Mutations in a minibinder against a Bacillaceae IDEAL domain-containing protein

Target sequence: MMINLYAQWCVNHEIDAVKLYKQAYPSQQDNELLVSIIDDTEKNSLQVNTDTLLQVLQLFGNDDLAFEVSQAALKQK

Starting binder: SDEERVRRALIALILAIFAATKSKDFKRLFEAAKSGSMSLRDIMKELKKIFRKFVEEYPPNEPFDLFDDFDAVNRPIDKIEREVDAVEQ

The structures and effects described here were all predicted by computation and assessed at the binding interface; none was measured.

1. The first mutant carried F18→Y/D65→Y. In the starting binder, the initial reference, F18 on helix 1 lay against target L46, and loop residue D65 grazed target L33. After these mutations, the binder was predicted to bind about as before, and the reference was unchanged. Y18 still met target L46, and Y65 settled against target L33. Position 18 apparently tolerated a hydroxyl on its ring, while the fuller loop contact brought no evident gain.

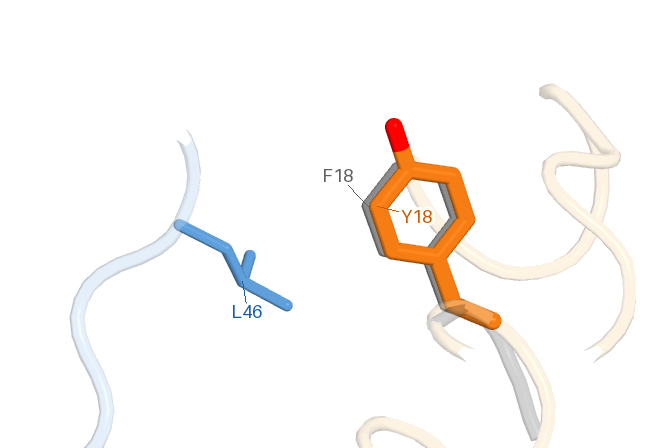
Binder mutation F18→Y beside target L46, with the old side chain gray, the new one orange and the target residue blue. In every panel, a dashed line is a polar contact in that particular model; a bond that most other predictions lack is treated as absent in the text.

2. In A12→F/L15→F/A19→S/D65→M, binder A12 had rested on target T52, L15 on target L5 and L46, and A19 on target N4 and L5, while D65 skimmed target L33. The predicted binding verdict was much worse, and the mutant was dropped. It could not be placed reliably on the target, so its contacts were unknown. The phenylalanines may have crowded a closely fitting face of helix 1, but no mutation was tested alone.

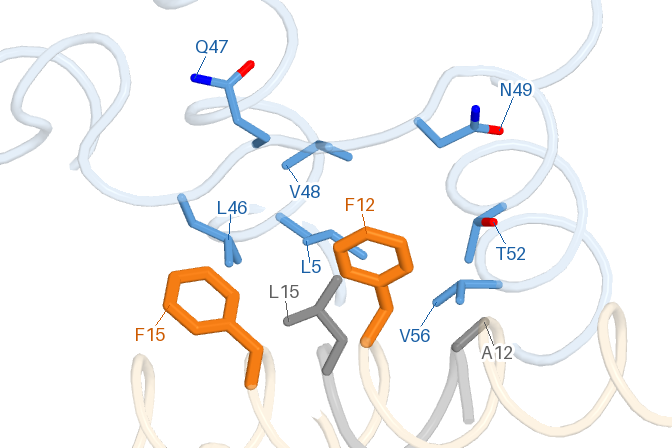
Binder mutations A12→F/L15→F, with target residues including L5, L46 and T52.

3. L66→Q/A72→P altered binder helix 4, where L66 had slight contact with target N4 and A72 with target F60. It seemed that the pair left predicted affinity lower, so it was not kept. Neither new residue held a stable contact with the target. Proline lacks the backbone NH needed for helical hydrogen bonding and may have distorted helix 4, although losing the leucine could also have contributed.

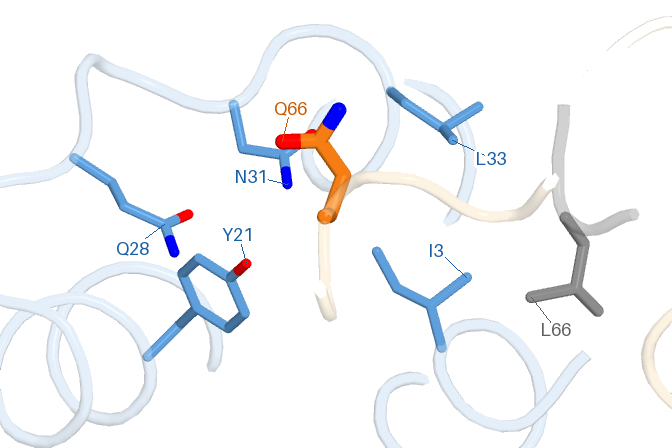
Binder mutation L66→Q, with the old binder laid onto the new pose and target I3, Y21, Q28, N31 and L33 drawn.

4. P76→V replaced a proline in binder helix 4 that sat against target L59 and F60. After this mutation, the binder was predicted to bind tighter, and it became the reference. V76 kept both contacts, and binder A72 and V73 now also pressed against target F60. Valine supplies a branched nonpolar side chain and restores the backbone NH, which plausibly let the preceding helical turn fit more closely against the target's aromatic ring.

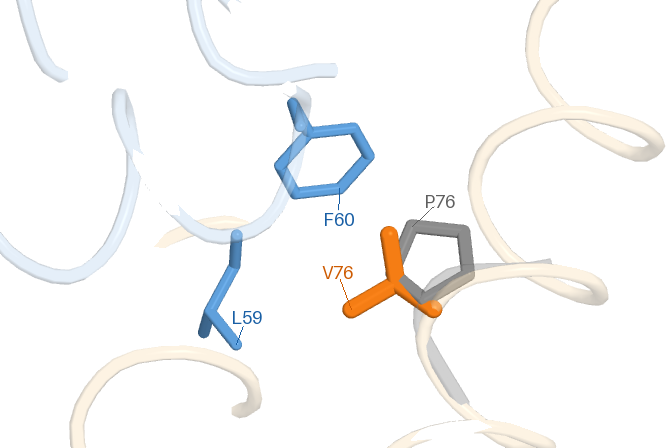
Binder mutation P76→V beside target L59 and F60.

5. L13→G/A20→I changed binder helix 1, where L13 lay on target F60 and A20 on target M1 and N4. The computed verdict was sharply worsened binding, and the reference stayed. No dependable bound arrangement emerged. Glycine removes a hydrophobic side chain and makes a helix more flexible, while isoleucine demands more room than alanine. Either could have unsettled the interface.

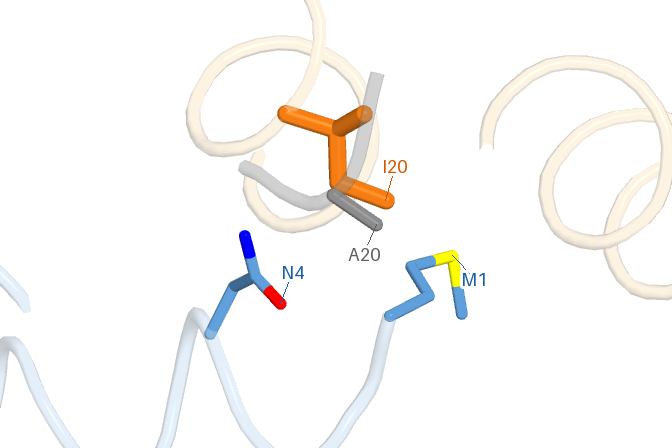
Binder mutation A20→I beside target M1 and N4.

6. This mutant combined R8→K/L66→F/D69→M/V76→A. Binder R8 had grazed target Q55, L66 had no lasting contact, D69 lay against target M1, and V76 covered target L59 and F60. The set appeared to leave modelled affinity lower and was discarded. K8 and F66 engaged the target as little as their predecessors, M69 met target M2, and A76 retained the valine's partners. Binder L13 gained target L59, but binder V73 lost target F60. The smaller alanine may have supported helix 4 less well on that patch, though its effect was not isolated.

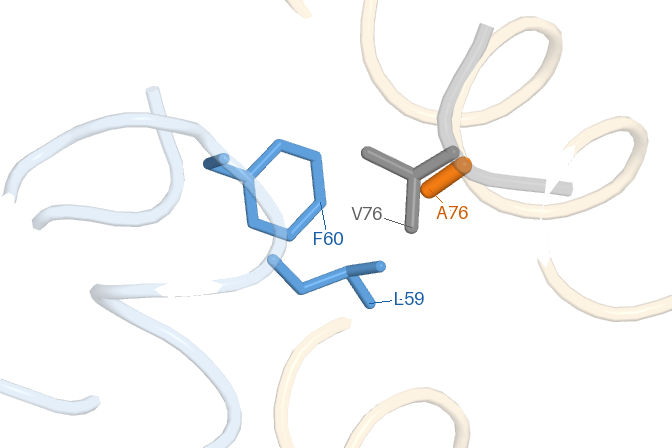
Binder mutation V76→A beside target L59 and F60.

7. Before R8→Q/L13→F/A16→T/D69→E, binder R8 brushed target Q55, while L13, A16 and D69 rested on target F60, V56 and M1, respectively. After these mutations, the binder was expected to bind far more loosely, and none was retained. Q8 and F13 kept the same partners, and E69 hydrogen-bonded to the backbone of target M1. T16 reached target M1, M2, V56 and F60, while binder A72 and V73 both came off target F60. Extra bulk at positions 13 and 16 may have displaced helix 4, at a cost the hydrogen bond did not repay.

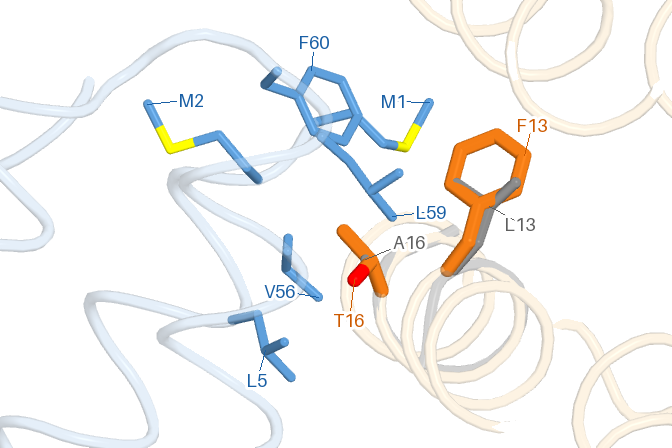
Binder mutations A16→T/L13→F, with target residues including M1, M2, V56 and F60.

8. I14→L/K27→F changed residues on binder helices 1 and 2, neither of which had a persistent target contact. The predicted verdict was improved binding, and this mutant became the reference. L14 remained off the interface, and F27 only brushed target L46, so the contacts did little to explain the gain. Leucine's greater preference for helices, or better packing within the binder, might have helped.

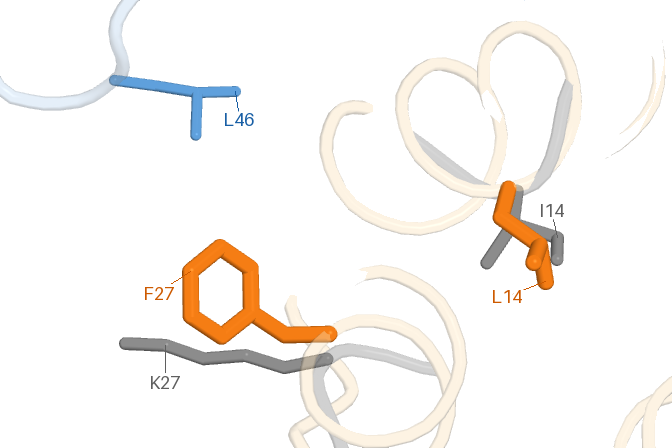
Binder mutations K27→F/I14→L, with target L46.

9. In A9→D/A16→L/F18→H/F51→K, binder A9 had lightly touched target Q55 and L59, A16 sat on target V56, and F18 on target L46. F51, on binder helix 3, had no regular target contact. It seemed that these mutations left predicted affinity much lower, and the reference held. D9 lay against target L59, H18 stayed on target L46, and L16 spread across target M1, M2, L5, V56 and F60. Binder F27 closed onto target L46, while binder V76 lost target L59. As in mutant 7, a larger residue 16 touched more of the target in a poorer design, which suggested crowding. A carboxylate against leucine, or lysine replacing a possibly structural phenylalanine, could also have been costly.

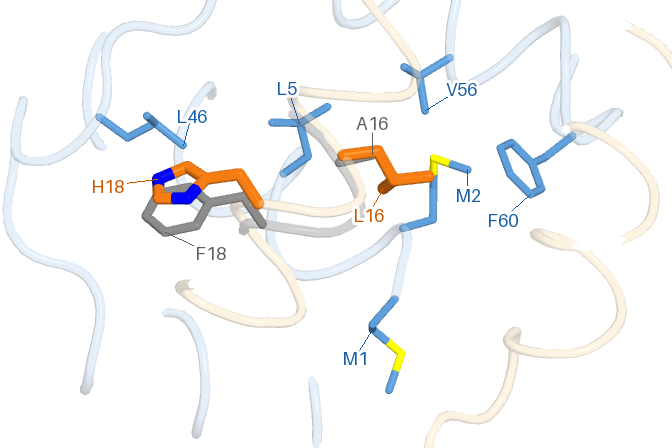
Binder mutations A16→L/F18→H, with target residues including L5, L46, V56 and F60.

10. A72→S/V73→S put hydroxyl groups on binder helix 4, where A72 had leaned on target F60 and V73 on target M1 and F60. After the pair, the binder was predicted to bind much more weakly, and the mutant was set aside. S72 only skimmed target F60, and S73 kept just target M1, which binder I17 and F51 now also met. The probable cause was loss of nonpolar cover over target F60.

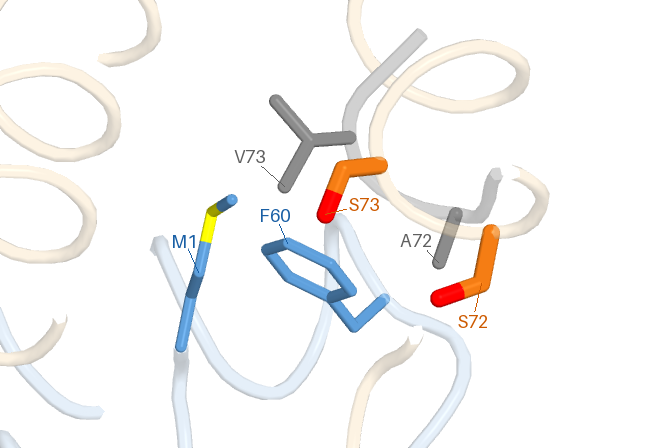
Binder mutations V73→S/A72→S beside target M1 and F60.

11. D65→Y was made alone, in a binder loop residue that by now rested against target L33. The modelled binding verdict was steady, and the reference remained. Y65 lay against the same leucine. Together with mutant 1, this suggested that the loop contact cared little whether the side chain was acidic or aromatic.

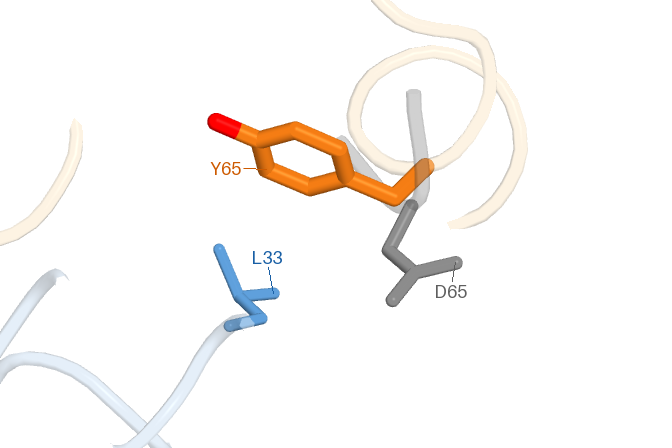
Binder mutation D65→Y beside target L33.

12. A72→S, on its own, replaced the binder alanine lying against target F60. It appeared to leave predicted affinity about where it was, and was not carried forward. S72 made only glancing contact with that ring. Close packing at position 72 therefore seemed dispensable, which pointed to V73→S, alone or in combination, as the source of the loss in mutant 10.

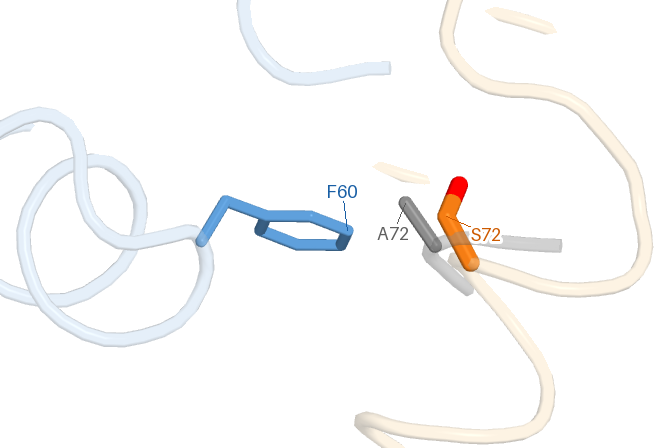
Binder mutation A72→S beside target F60.

13. T21→Q lengthened a residue on binder helix 1 that had just reached target M1. After this mutation, the binder was expected to bind more loosely, so threonine stayed. Q21 had no consistent target contact. Losing so faint a contact hardly explained the result; the compact threonine may simply have fitted its surroundings better than flexible glutamine.

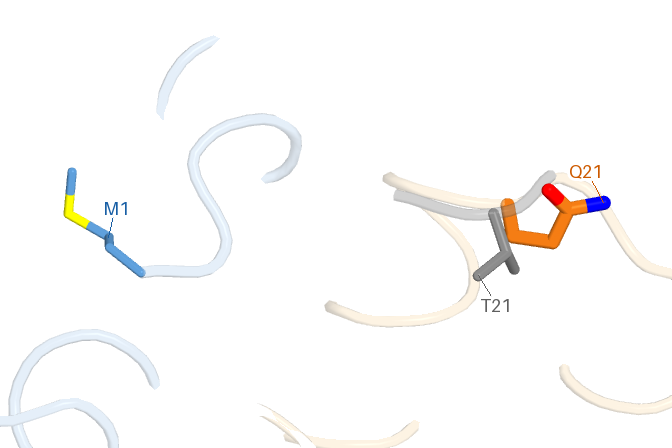
Binder mutation T21→Q beside target M1.

14. L15→G removed a side chain on binder helix 1 that had nestled against target L5 and L46. The computed verdict was greatly worsened binding, and the mutant was dropped. Its position on the target could not be predicted with confidence. This single mutation marked the leucine as important, probably because it bridged the target's leucines, although glycine may also have weakened the helix.

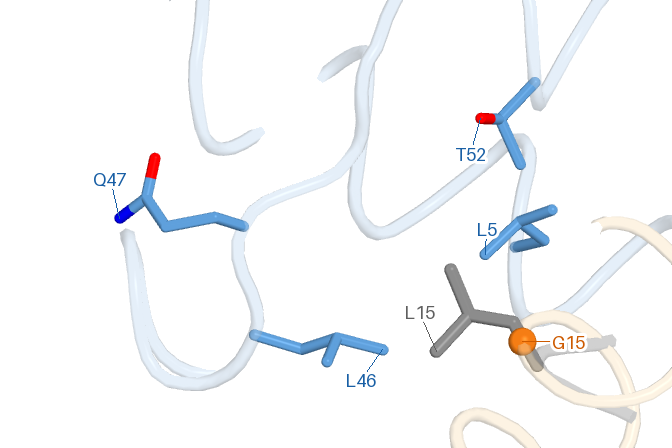
Binder mutation L15→G, with target L5, L46, Q47 and T52.

15. R8→T/L13→F/V76→L/I80→V spanned binder helices 1 and 4. R8 had grazed target Q55 and I80 target L59, while L13 lay on target F60 and V76 on target L59 and F60. It seemed that the set left expected affinity far lower, and the reference stood. There was no trustworthy bound structure from which to read contacts. Enlarging residues 13 and 76 together may have overfilled the space around target F60. L13→F had also featured in mutant 7, but neither mutant isolated it.

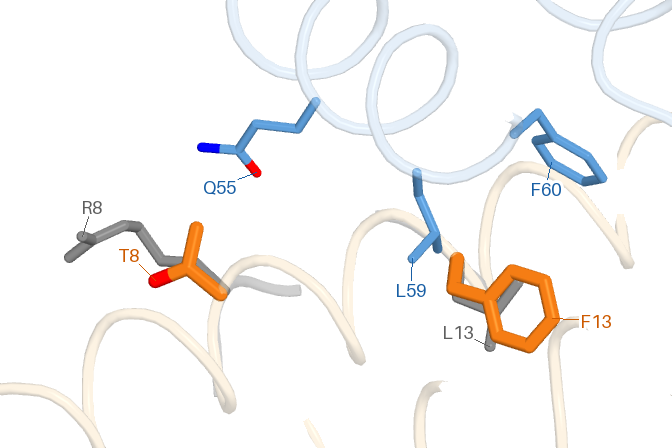
Binder mutations L13→F/R8→T, with target Q55, L59 and F60.

16. In R5→A/A9→K/K53→R/D69→M, binder R5 had brushed target Q55, and A9 target Q55 and L59. K53 had no stable target contact, while D69 lay against target M1 and hydrogen-bonded to its backbone. After these mutations, the binder was predicted to bind tighter, and it became the reference. K9 rested on target L59 and M69 on target M2, whereas A5 and R53 held no lasting contact. Nonpolar packing by methionine and by lysine's hydrocarbon stem may have outweighed the lost hydrogen bond. No mutation could be credited alone, and D69→M had also been part of the poorer mutant 6.

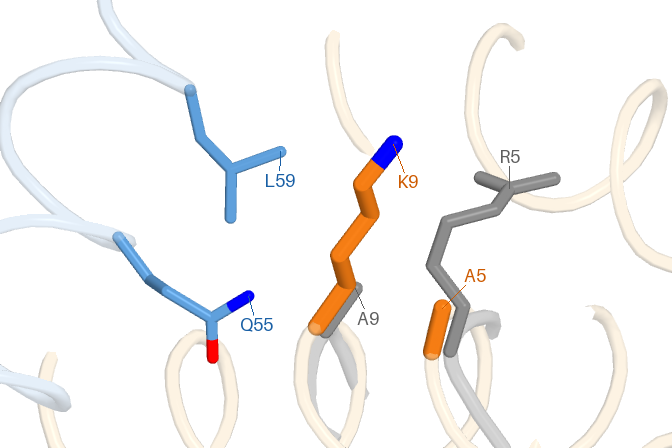
Binder mutations A9→K/R5→A beside target Q55 and L59.

17. V73→N introduced an amide where the binder's valine had pressed on target F60. The predicted binding verdict was much worse, and valine was retained. N73 scarcely reached the ring. Asparagine is polar and a poor helix former, so it probably could not supply the hydrophobic surface this spot favored.

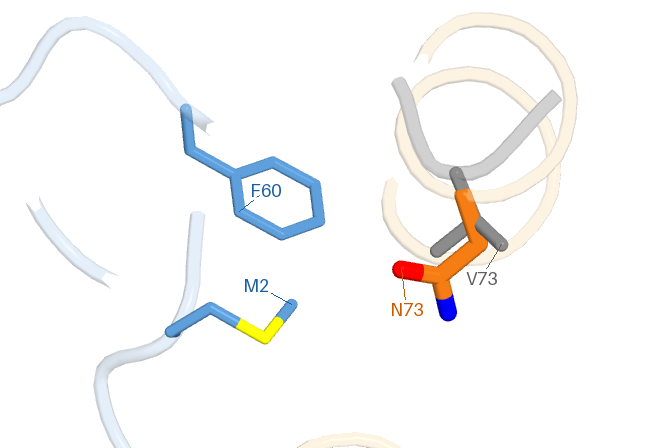
Binder mutation V73→N beside target M2 and F60.

18. V73→S placed a smaller polar residue at the same binder position, again replacing the valine against target F60. It appeared to leave modelled affinity lower, and the reference was unchanged. S73 made only light contact with target M1 and F60. In line with mutants 10 and 17, the likely cost was the loss of nonpolar packing on the ring.

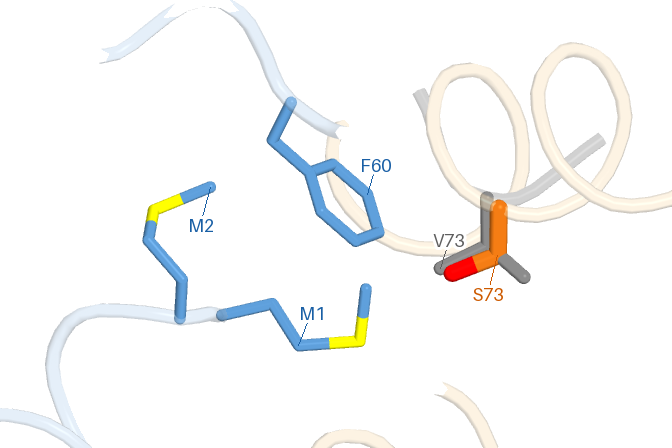
Binder mutation V73→S beside target M1, M2 and F60.

The best design was mutant 16, predicted to bind far better than the start. It had accumulated R5→A/A9→K/I14→L/K27→F/K53→R/D69→M/P76→V.

Final binder: SDEEAVRRKLIALLLAIFAATKSKDFFRLFEAAKSGSMSLRDIMKELKKIFRRFVEEYPPNEPFDLFDMFDAVNRVIDKIEREVDAVEQ

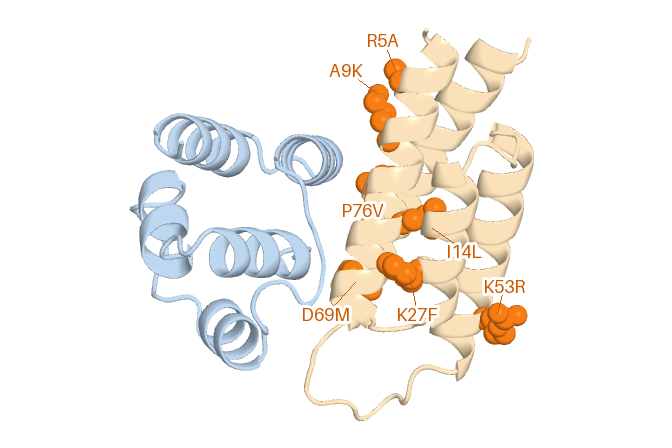
The whole final complex, with the target pale blue, the binder pale orange and the side chains that differ from the start shown as orange spheres.

The predictions favored a largely hydrophobic interface carried by binder helices 1 and 4. Target F60 was covered by binder L13, A72, V73 and V76, and target L59 by binder K9, V76 and I80. The clearest preferences there were valine over proline at 76 and valine over polar residues at 73, whereas 72 accepted alanine or serine. Along helix 1, the predictions favored leucine at 15 against target L5 and L46, and accepted phenylalanine or tyrosine at 18. The best design also kept small alanines at 16, facing target V56, and 19, facing target N4 and L5. Long side chains at binder 9 and 69, reaching target L59 and M2, were favored only as part of a group, as were binder L14 and F27.

The predictions argued against glycine at binder 15, asparagine or serine at 73, and glutamine at 21. Less certainly, because the evidence came from combined mutations, they disfavored added bulk at 12, 16 and 20, glycine or phenylalanine at 13, and proline at 72. Tyrosine at loop position 65 offered no gain. Overall, they favored intact helices with nonpolar side chains sized to fit, especially around target L59 and F60, over side chains that merely touched more of the target.